# Reshaping a Nanobody Against a RelE/ParE Family Toxin

The target is a type II toxin-antitoxin system RelE/ParE family toxin, and the binder is a nanobody; each chain is numbered sequentially as shown.

Target sequence: MSTDDTAVAIFHSEAEREIGRLDATDSNDALTAIINCLSHPVPESVIEKGYENCKELQQLRQGDLRLYVTLVTDIPDYTVLWVFAVKKHRYRNLQKFDARACGKVRALREISSDEIEGYLQRNEALTLEKLRQTREKL

Starting nanobody: QVQLQESGGGLVQPGGSLRLSCAASGSTSSILLRGWYRQVPGKERELVATINYGGSTKFADSARGRFTISRGNAKNTVYLQMNNLKPEDTAVYYCWSLSLRSPAEGTWGQGTQVTVSS

Every structure and every verdict here is a prediction model's view of the interface, not a laboratory measurement.

## Step 1: Tyr53→Gln

We begin in CDR2 of the nanobody, with the single mutation Tyr53→Gln. It is predicted to bind worse than the starting design, which stays the current lead. In the lead, Tyr53 rests against the target's Arg21. Gln53 touches Gly20 instead, and gains at Leu33 and Leu100 don't make up for the change. A likely reason is that glutamine lacks the broad aromatic face that tyrosine offers the arginine.

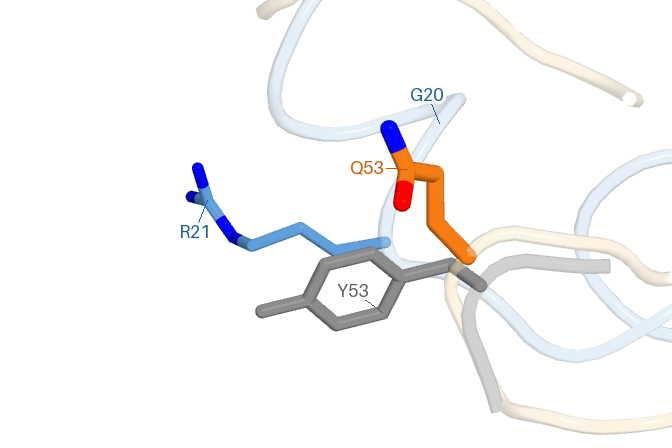
Tyr53→Gln beside target residues Gly20 and Arg21, with the old side chain gray, the new one orange and the target's residues blue. Only one of the repeated predictions is pictured each time, with dashes for its possible hydrogen bonds; the text counts only contacts that most of the models share.

## Step 2: Tyr53→Phe

At the same position, the mutation is now Tyr53→Phe. Predicted binding is about the same, so the current lead is unchanged. Phe53 keeps the contact with the target's Arg21, and the binder's Arg101 picks up a contact with Glu124. Phenylalanine is tyrosine without its hydroxyl, so the ring probably matters more here than the polar group.

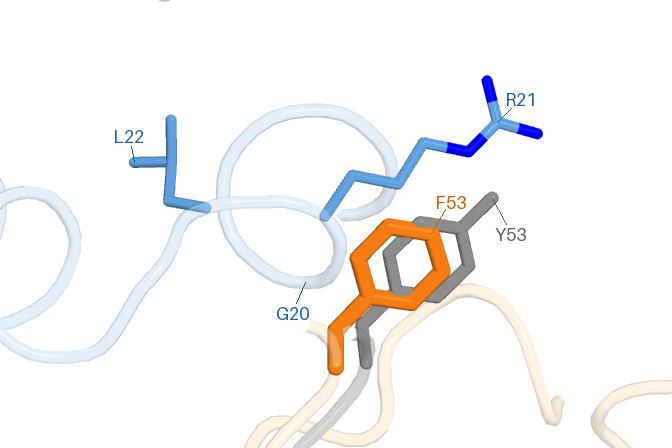
Tyr53→Phe, shown with target residues Gly20, Arg21 and Leu22.

## Step 3: Tyr53→His and Ser102→Asn

Two mutations come together: Tyr53→His in CDR2 and Ser102→Asn in CDR3. The pair is predicted to bind far worse, and the current lead stands. His53 still reaches the target's Arg21 and adds Gly20. At the other site, the backbone of Ser102 hydrogen-bonds to the target's Lys130 in the lead; Asn102 loses that bond and only grazes Asn123. The lost hydrogen bond may account for part of the drop, but the two mutations are not separated.

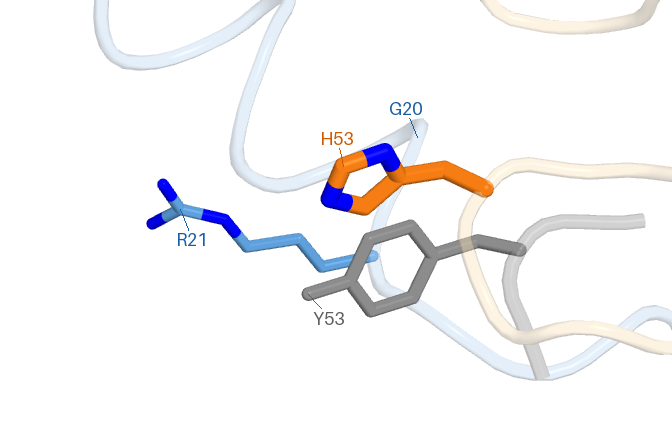
Tyr53→His, shown with target residues Gly20 and Arg21.

## Step 4: Asn52→Ser, Ser102→Pro and Glu105→Asp

This step changes CDR2 with Asn52→Ser and CDR3 with Ser102→Pro and Glu105→Asp. Together they are predicted to diminish binding, and we keep the current lead. Ser52 does gain a hydrogen bond to the target's Asp23, where Asn52 made only slight contact. Pro102 touches Asn123, Leu126 and Lys130 but gives up the backbone hydrogen bond to Lys130, while the binder's Arg101 loses its packing on Glu16. Position 105 hardly meets the target's Lys137 either way. The new contacts perhaps fail to repay the polar ones lost, though no single mutation can be blamed.

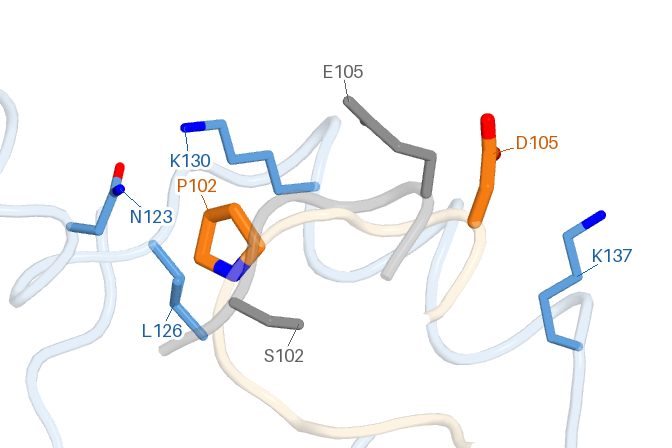
Ser102→Pro and Glu105→Asp, shown with target residues Asn123, Leu126, Lys130 and Lys137.

## Step 5: Gly54→Val

Back in CDR2, we take Gly54→Val alone. It is predicted to bind better and becomes the current lead. Gly54 has no steady contact with the target; Val54 packs against Asp23. The plausible gain is simply a side chain where glycine has none, filling space beside this target loop.

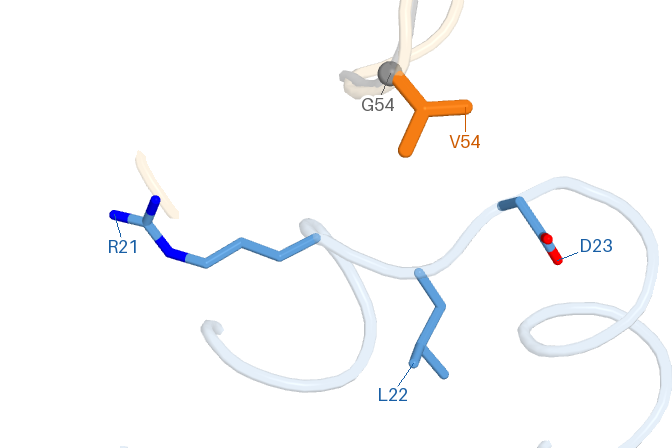
Gly54→Val, shown with target residues Arg21, Leu22 and Asp23.

## Step 6: Ser30→Trp and Tyr53→Asp

On the Val54 background, the mutations are Ser30→Trp in CDR1 and Tyr53→Asp in CDR2. Predicted binding falls a long way, so the current lead remains. Trp30 stays against the target's Glu16, as Ser30 does, and Asp53 even forms a salt bridge with Arg21. These contacts don't explain so large a loss. One possibility is that tryptophan's bulk strains the fit, but the pair leaves that open.

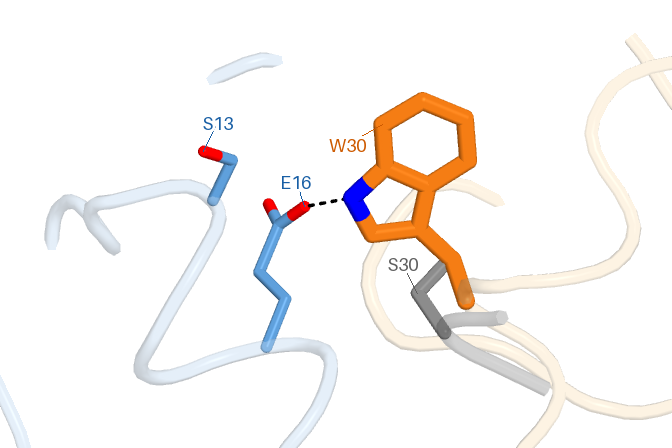
Ser30→Trp, shown with target residues Ser13 and Glu16.

## Step 7: Ser30→His, Val54→Asn and Arg101→Asn

Three loops change at once: Ser30→His in CDR1, Val54→Asn in CDR2 and Arg101→Asn in CDR3. The trio is predicted to bind worse than the current lead, which holds. His30 gains a hydrogen bond to the target's Glu16 and touches Ser13 and Arg17, while Asn54 hydrogen-bonds to the backbone of Arg21 and Leu22. Against that, Arg101 has salt bridges with the target's Glu16 and Glu124, and Asn101 keeps only a contact with Glu124. Losing a positive charge between two acidic residues could outweigh the gains.

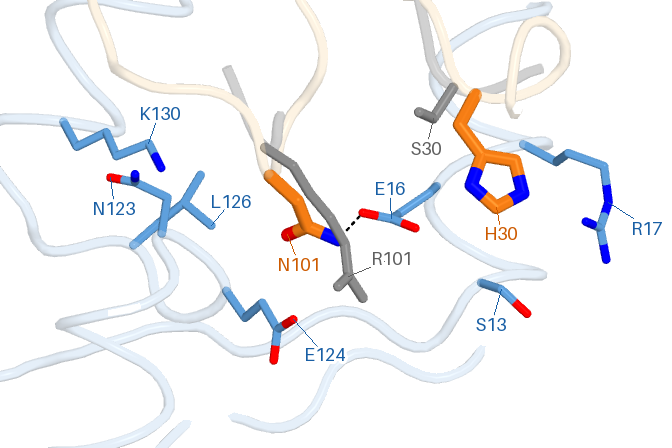
Ser30→His and Arg101→Asn, shown with target residues Ser13, Glu16, Arg17, Asn123, Glu124, Leu126 and Lys130.

## Step 8: Leu98→Phe

In CDR3, the only mutation is Leu98→Phe. It is predicted to bind far worse, and the current lead is kept. Phe98 touches the same target residues as Leu98, Thr134 and Lys137. Around it, the binder's Leu33 gains contacts with Lys137 and Leu138, while Ala104 loses its packing on Gln133. The larger ring may not fit without shifting its neighbors, though the contacts alone don't show why the cost is so high.

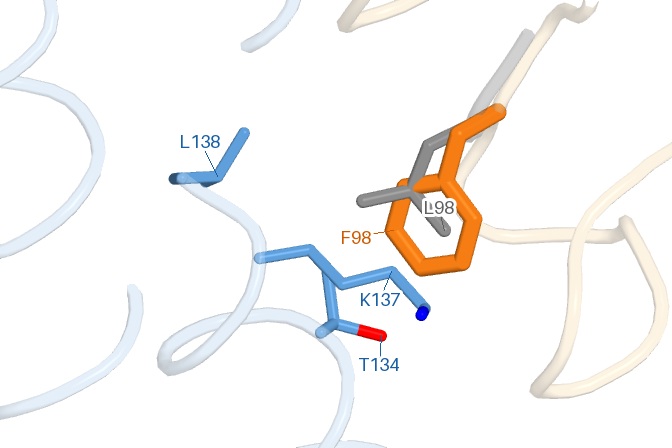
Leu98→Phe, shown with target residues Thr134, Lys137 and Leu138.

## Step 9: Ser30→Asp, Ile31→Phe and Tyr53→Thr

Now CDR1 takes Ser30→Asp and Ile31→Phe, and CDR2 takes Tyr53→Thr. The combination is predicted to diminish binding severely; the current lead doesn't move. Asp30 leaves the target's Glu16 for Arg17, and the neighboring Ser29 swaps its Arg17 contact for a hydrogen bond to Glu16. Phe31, like Ile31, only brushes Gly20. Thr53 hydrogen-bonds to the backbone of Gly20 and Leu22 but gives up Arg21. An acidic side chain near Glu16 is a reasonable suspect, as is the lost tyrosine ring; the step can't tell them apart.

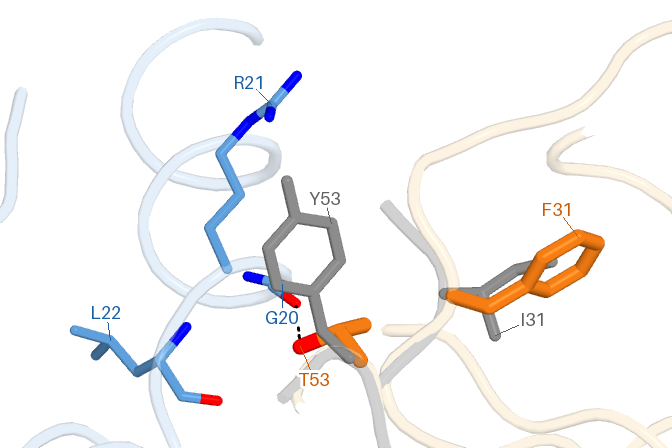
Ile31→Phe and Tyr53→Thr, shown with target residues Gly20, Arg21 and Leu22.

## Step 10: Asn52→Met, Leu98→Val and Arg101→Tyr

Here Asn52→Met in CDR2 joins Leu98→Val and Arg101→Tyr in CDR3. Relative to the current lead, which we retain, the triple mutant is predicted to bind worse. Met52 packs more firmly on the target's Asp23 and Ala24. Val98 keeps Lys137 but loses Thr134, and Tyr101 trades the salt bridges for a hydrogen bond to Glu16 and wider packing. Valine's smaller side chain and the missing positive charge are both plausible costs.

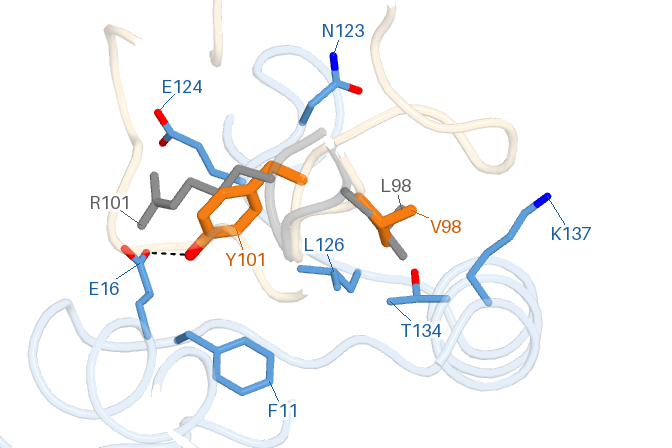
Leu98→Val and Arg101→Tyr, shown with target residues Phe11, Glu16, Asn123, Glu124, Leu126, Thr134 and Lys137.

## Step 11: Tyr53→Leu, Arg101→Ser and Ser102→Glu

The next set is Tyr53→Leu in CDR2, with Arg101→Ser and Ser102→Glu in CDR3. Its predicted binding is far worse, leaving the current lead in place. None of the three new residues is placed reliably, so there are no new contacts to interpret. What is at stake is clear from the lead: Tyr53 on the target's Arg21, Arg101 with Glu16 and Glu124, and the Ser102 backbone bond to Lys130. Which loss matters most remains unknown.

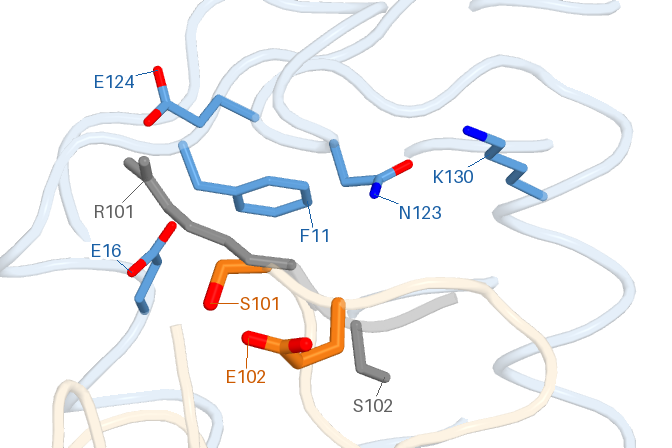
Arg101→Ser and Ser102→Glu, shown with target residues Phe11, Glu16, Asn123, Glu124 and Lys130.

## Step 12: Leu32→His and Arg101→Glu

We turn to Leu32→His in CDR1 and Arg101→Glu in CDR3. This pair, too, is predicted to bind far worse, and the current lead survives. In the lead, Leu32 packs on the target's Ile19 and Leu138, a greasy patch, while Arg101 pairs with Glu16 and Glu124. Neither replacement has a dependable placement. Still, reversing the charge at 101 would be expected to set acid against acid, and histidine suits a greasy patch less well than leucine.

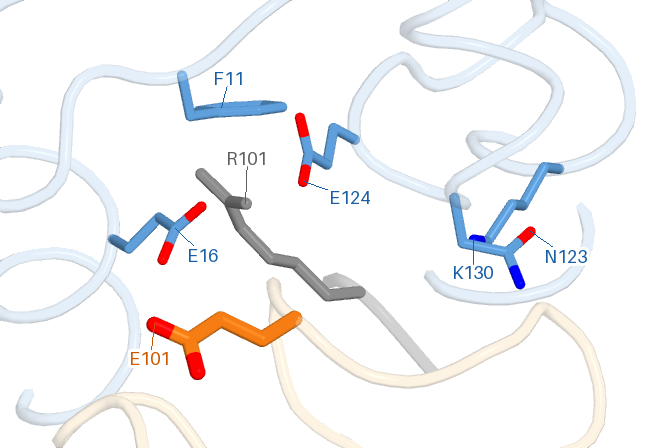
Arg101→Glu, laid onto the earlier design's pose, with target residues Phe11, Glu16, Asn123, Glu124 and Lys130.

## Step 13: Val54→Ile and Trp96→Tyr

Two conservative mutations follow, Val54→Ile in CDR2 and Trp96→Tyr in CDR3. Together they are predicted to weaken binding, so the current lead carries on. Ile54 packs on the target's Asp23 just as Val54 does. Trp96 packs on Lys137, whereas Tyr96 scarcely reaches it. The smaller aromatic surface at 96 is the likelier culprit, but the mutations aren't tested apart.

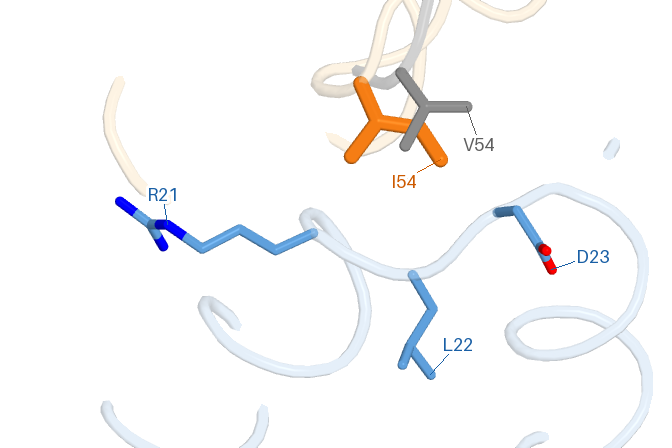
Val54→Ile, shown with target residues Arg21, Leu22 and Asp23.

## Step 14: Tyr53→Pro

Position 53 returns alone, as Tyr53→Pro. The mutation is predicted to bind far worse, and the current lead stays. Pro53 contacts the target's Gly20 rather than Arg21. Besides lacking an aromatic ring, proline is rigid and may disturb the CDR2 loop, though the contacts don't show this directly.

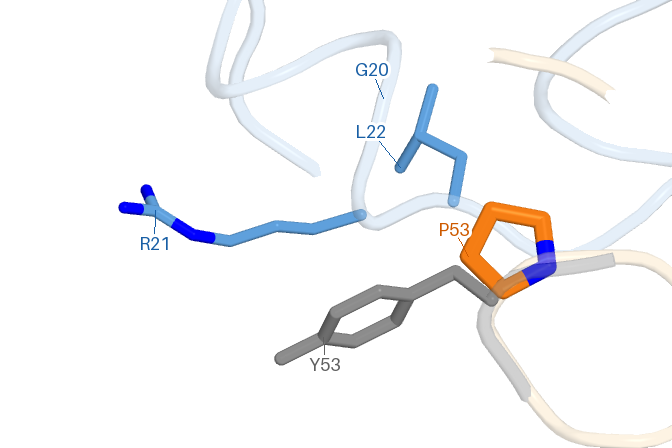
Tyr53→Pro, shown with target residues Gly20, Arg21 and Leu22.

## Step 15: Tyr53→Asp

The same position now takes Tyr53→Asp, this time without a partner. It is predicted to bind worse, and we hold on to the current lead. Asp53 only skims the target's Gly20 and Arg21, with no salt bridge this time. Opposite charge near an arginine seems a poor substitute for the packing tyrosine provides.

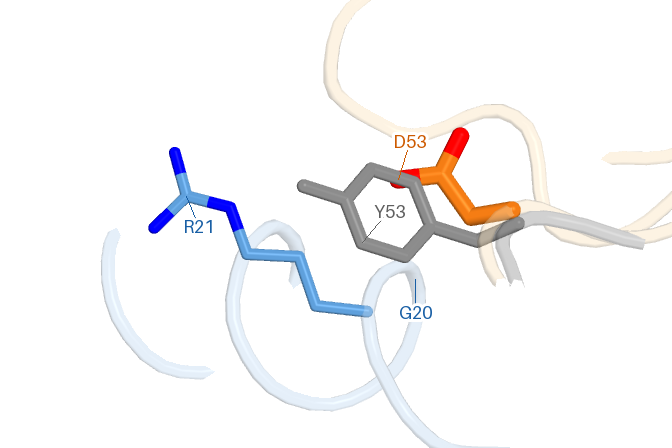
Tyr53→Asp, shown with target residues Gly20 and Arg21.

## Step 16: Ser29→Asp, Ser30→Lys and Arg101→Ser

CDR1 receives Ser29→Asp and Ser30→Lys, while CDR3 receives Arg101→Ser. The trio is predicted to boost binding and becomes the current lead. Asp29 keeps its contact with the target's Arg17 and adds a salt bridge. Lys30 forms a salt bridge with Glu16 and a hydrogen bond to Ser13, despite sitting close to the like-charged Arg17. Ser101 gives up Arg101's salt bridges and makes only faint contacts. The new charge pairs in CDR1 plausibly compensate, though the mutations arrive together.

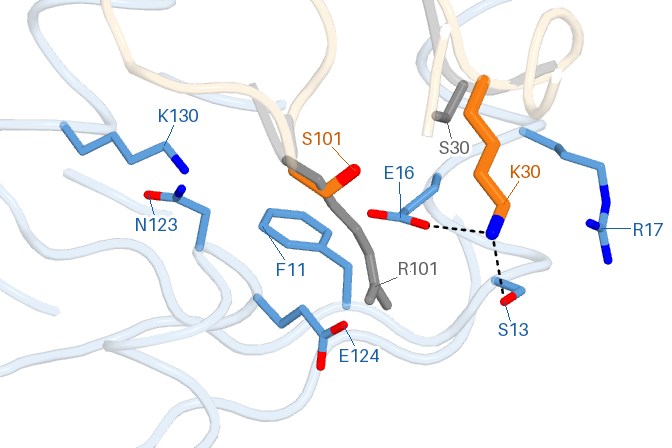
Ser30→Lys and Arg101→Ser, shown with target residues Phe11, Ser13, Glu16, Arg17, Asn123, Glu124 and Lys130.

## Step 17: Tyr53→Gln and Ser56→Asp

On this new background, CDR2 takes Tyr53→Gln and Ser56→Asp. The pair is predicted to bind better, and it is the new current lead. Gln53 again moves from the target's Arg21 to Gly20. Ser56 has no steady contact, whereas Asp56 hydrogen-bonds to the backbone of Ala24. Since Tyr53→Gln alone was predicted to be worse on the starting design, the new hydrogen bond is a plausible source of the gain, but the changed background may also contribute.

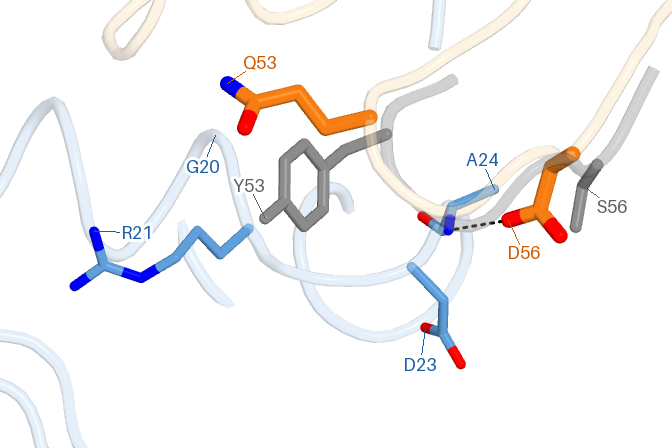
Tyr53→Gln and Ser56→Asp, shown with target residues Gly20, Arg21, Asp23 and Ala24.

## The Design We End With

The last lead is the overall best, predicted to bind far better than the starting design. It carries Asp29, Lys30, Gln53, Val54, Asp56 and Ser101.

Final nanobody: QVQLQESGGGLVQPGGSLRLSCAASGSTDKILLRGWYRQVPGKERELVATINQVGDTKFADSARGRFTISRGNAKNTVYLQMNNLKPEDTAVYYCWSLSLSSPAEGTWGQGTQVTVSS

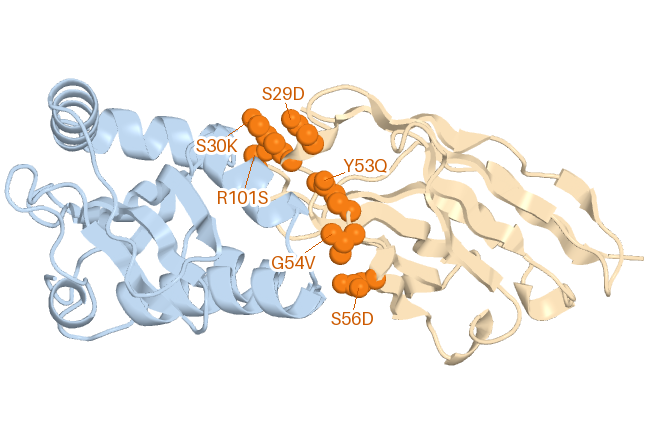
The whole final complex, with the target pale blue, the binder pale orange and the side chains that differ from the start shown as orange spheres.

## What This Target Wants from a Binder

The predictions favor charge matching in CDR1: an acid at 29 facing the target's Arg17, and a base at 30 facing Glu16. An acid at 30 appears only in a far weaker combination. Leucine at 32 suits the greasy contact with Ile19 and Leu138.

In CDR2, position 53 favors tyrosine or phenylalanine in the early background; proline is best avoided, and aspartate's charge is no remedy. Glutamine is acceptable in the final design alongside Asp56, whose side chain reaches the backbone of Ala24. Valine at 54 is the clearest single gain, filling space by Asp23. Lys58, never varied, holds the backbone of Leu138 with its side chain.

In CDR3, the predictions favor keeping Trp96 and Leu98 over Lys137; phenylalanine at 98 is costly even alone. Leu100, also untested, packs on Phe11, Glu16 and Leu126. Serine at 102 supplies a backbone hydrogen bond to Lys130, and every combination replacing it fares worse. At 101, glutamate looks unwise beside the target's acids, but arginine is not essential: serine works once CDR1 carries its charges. Where mutations came together, these lessons remain tentative.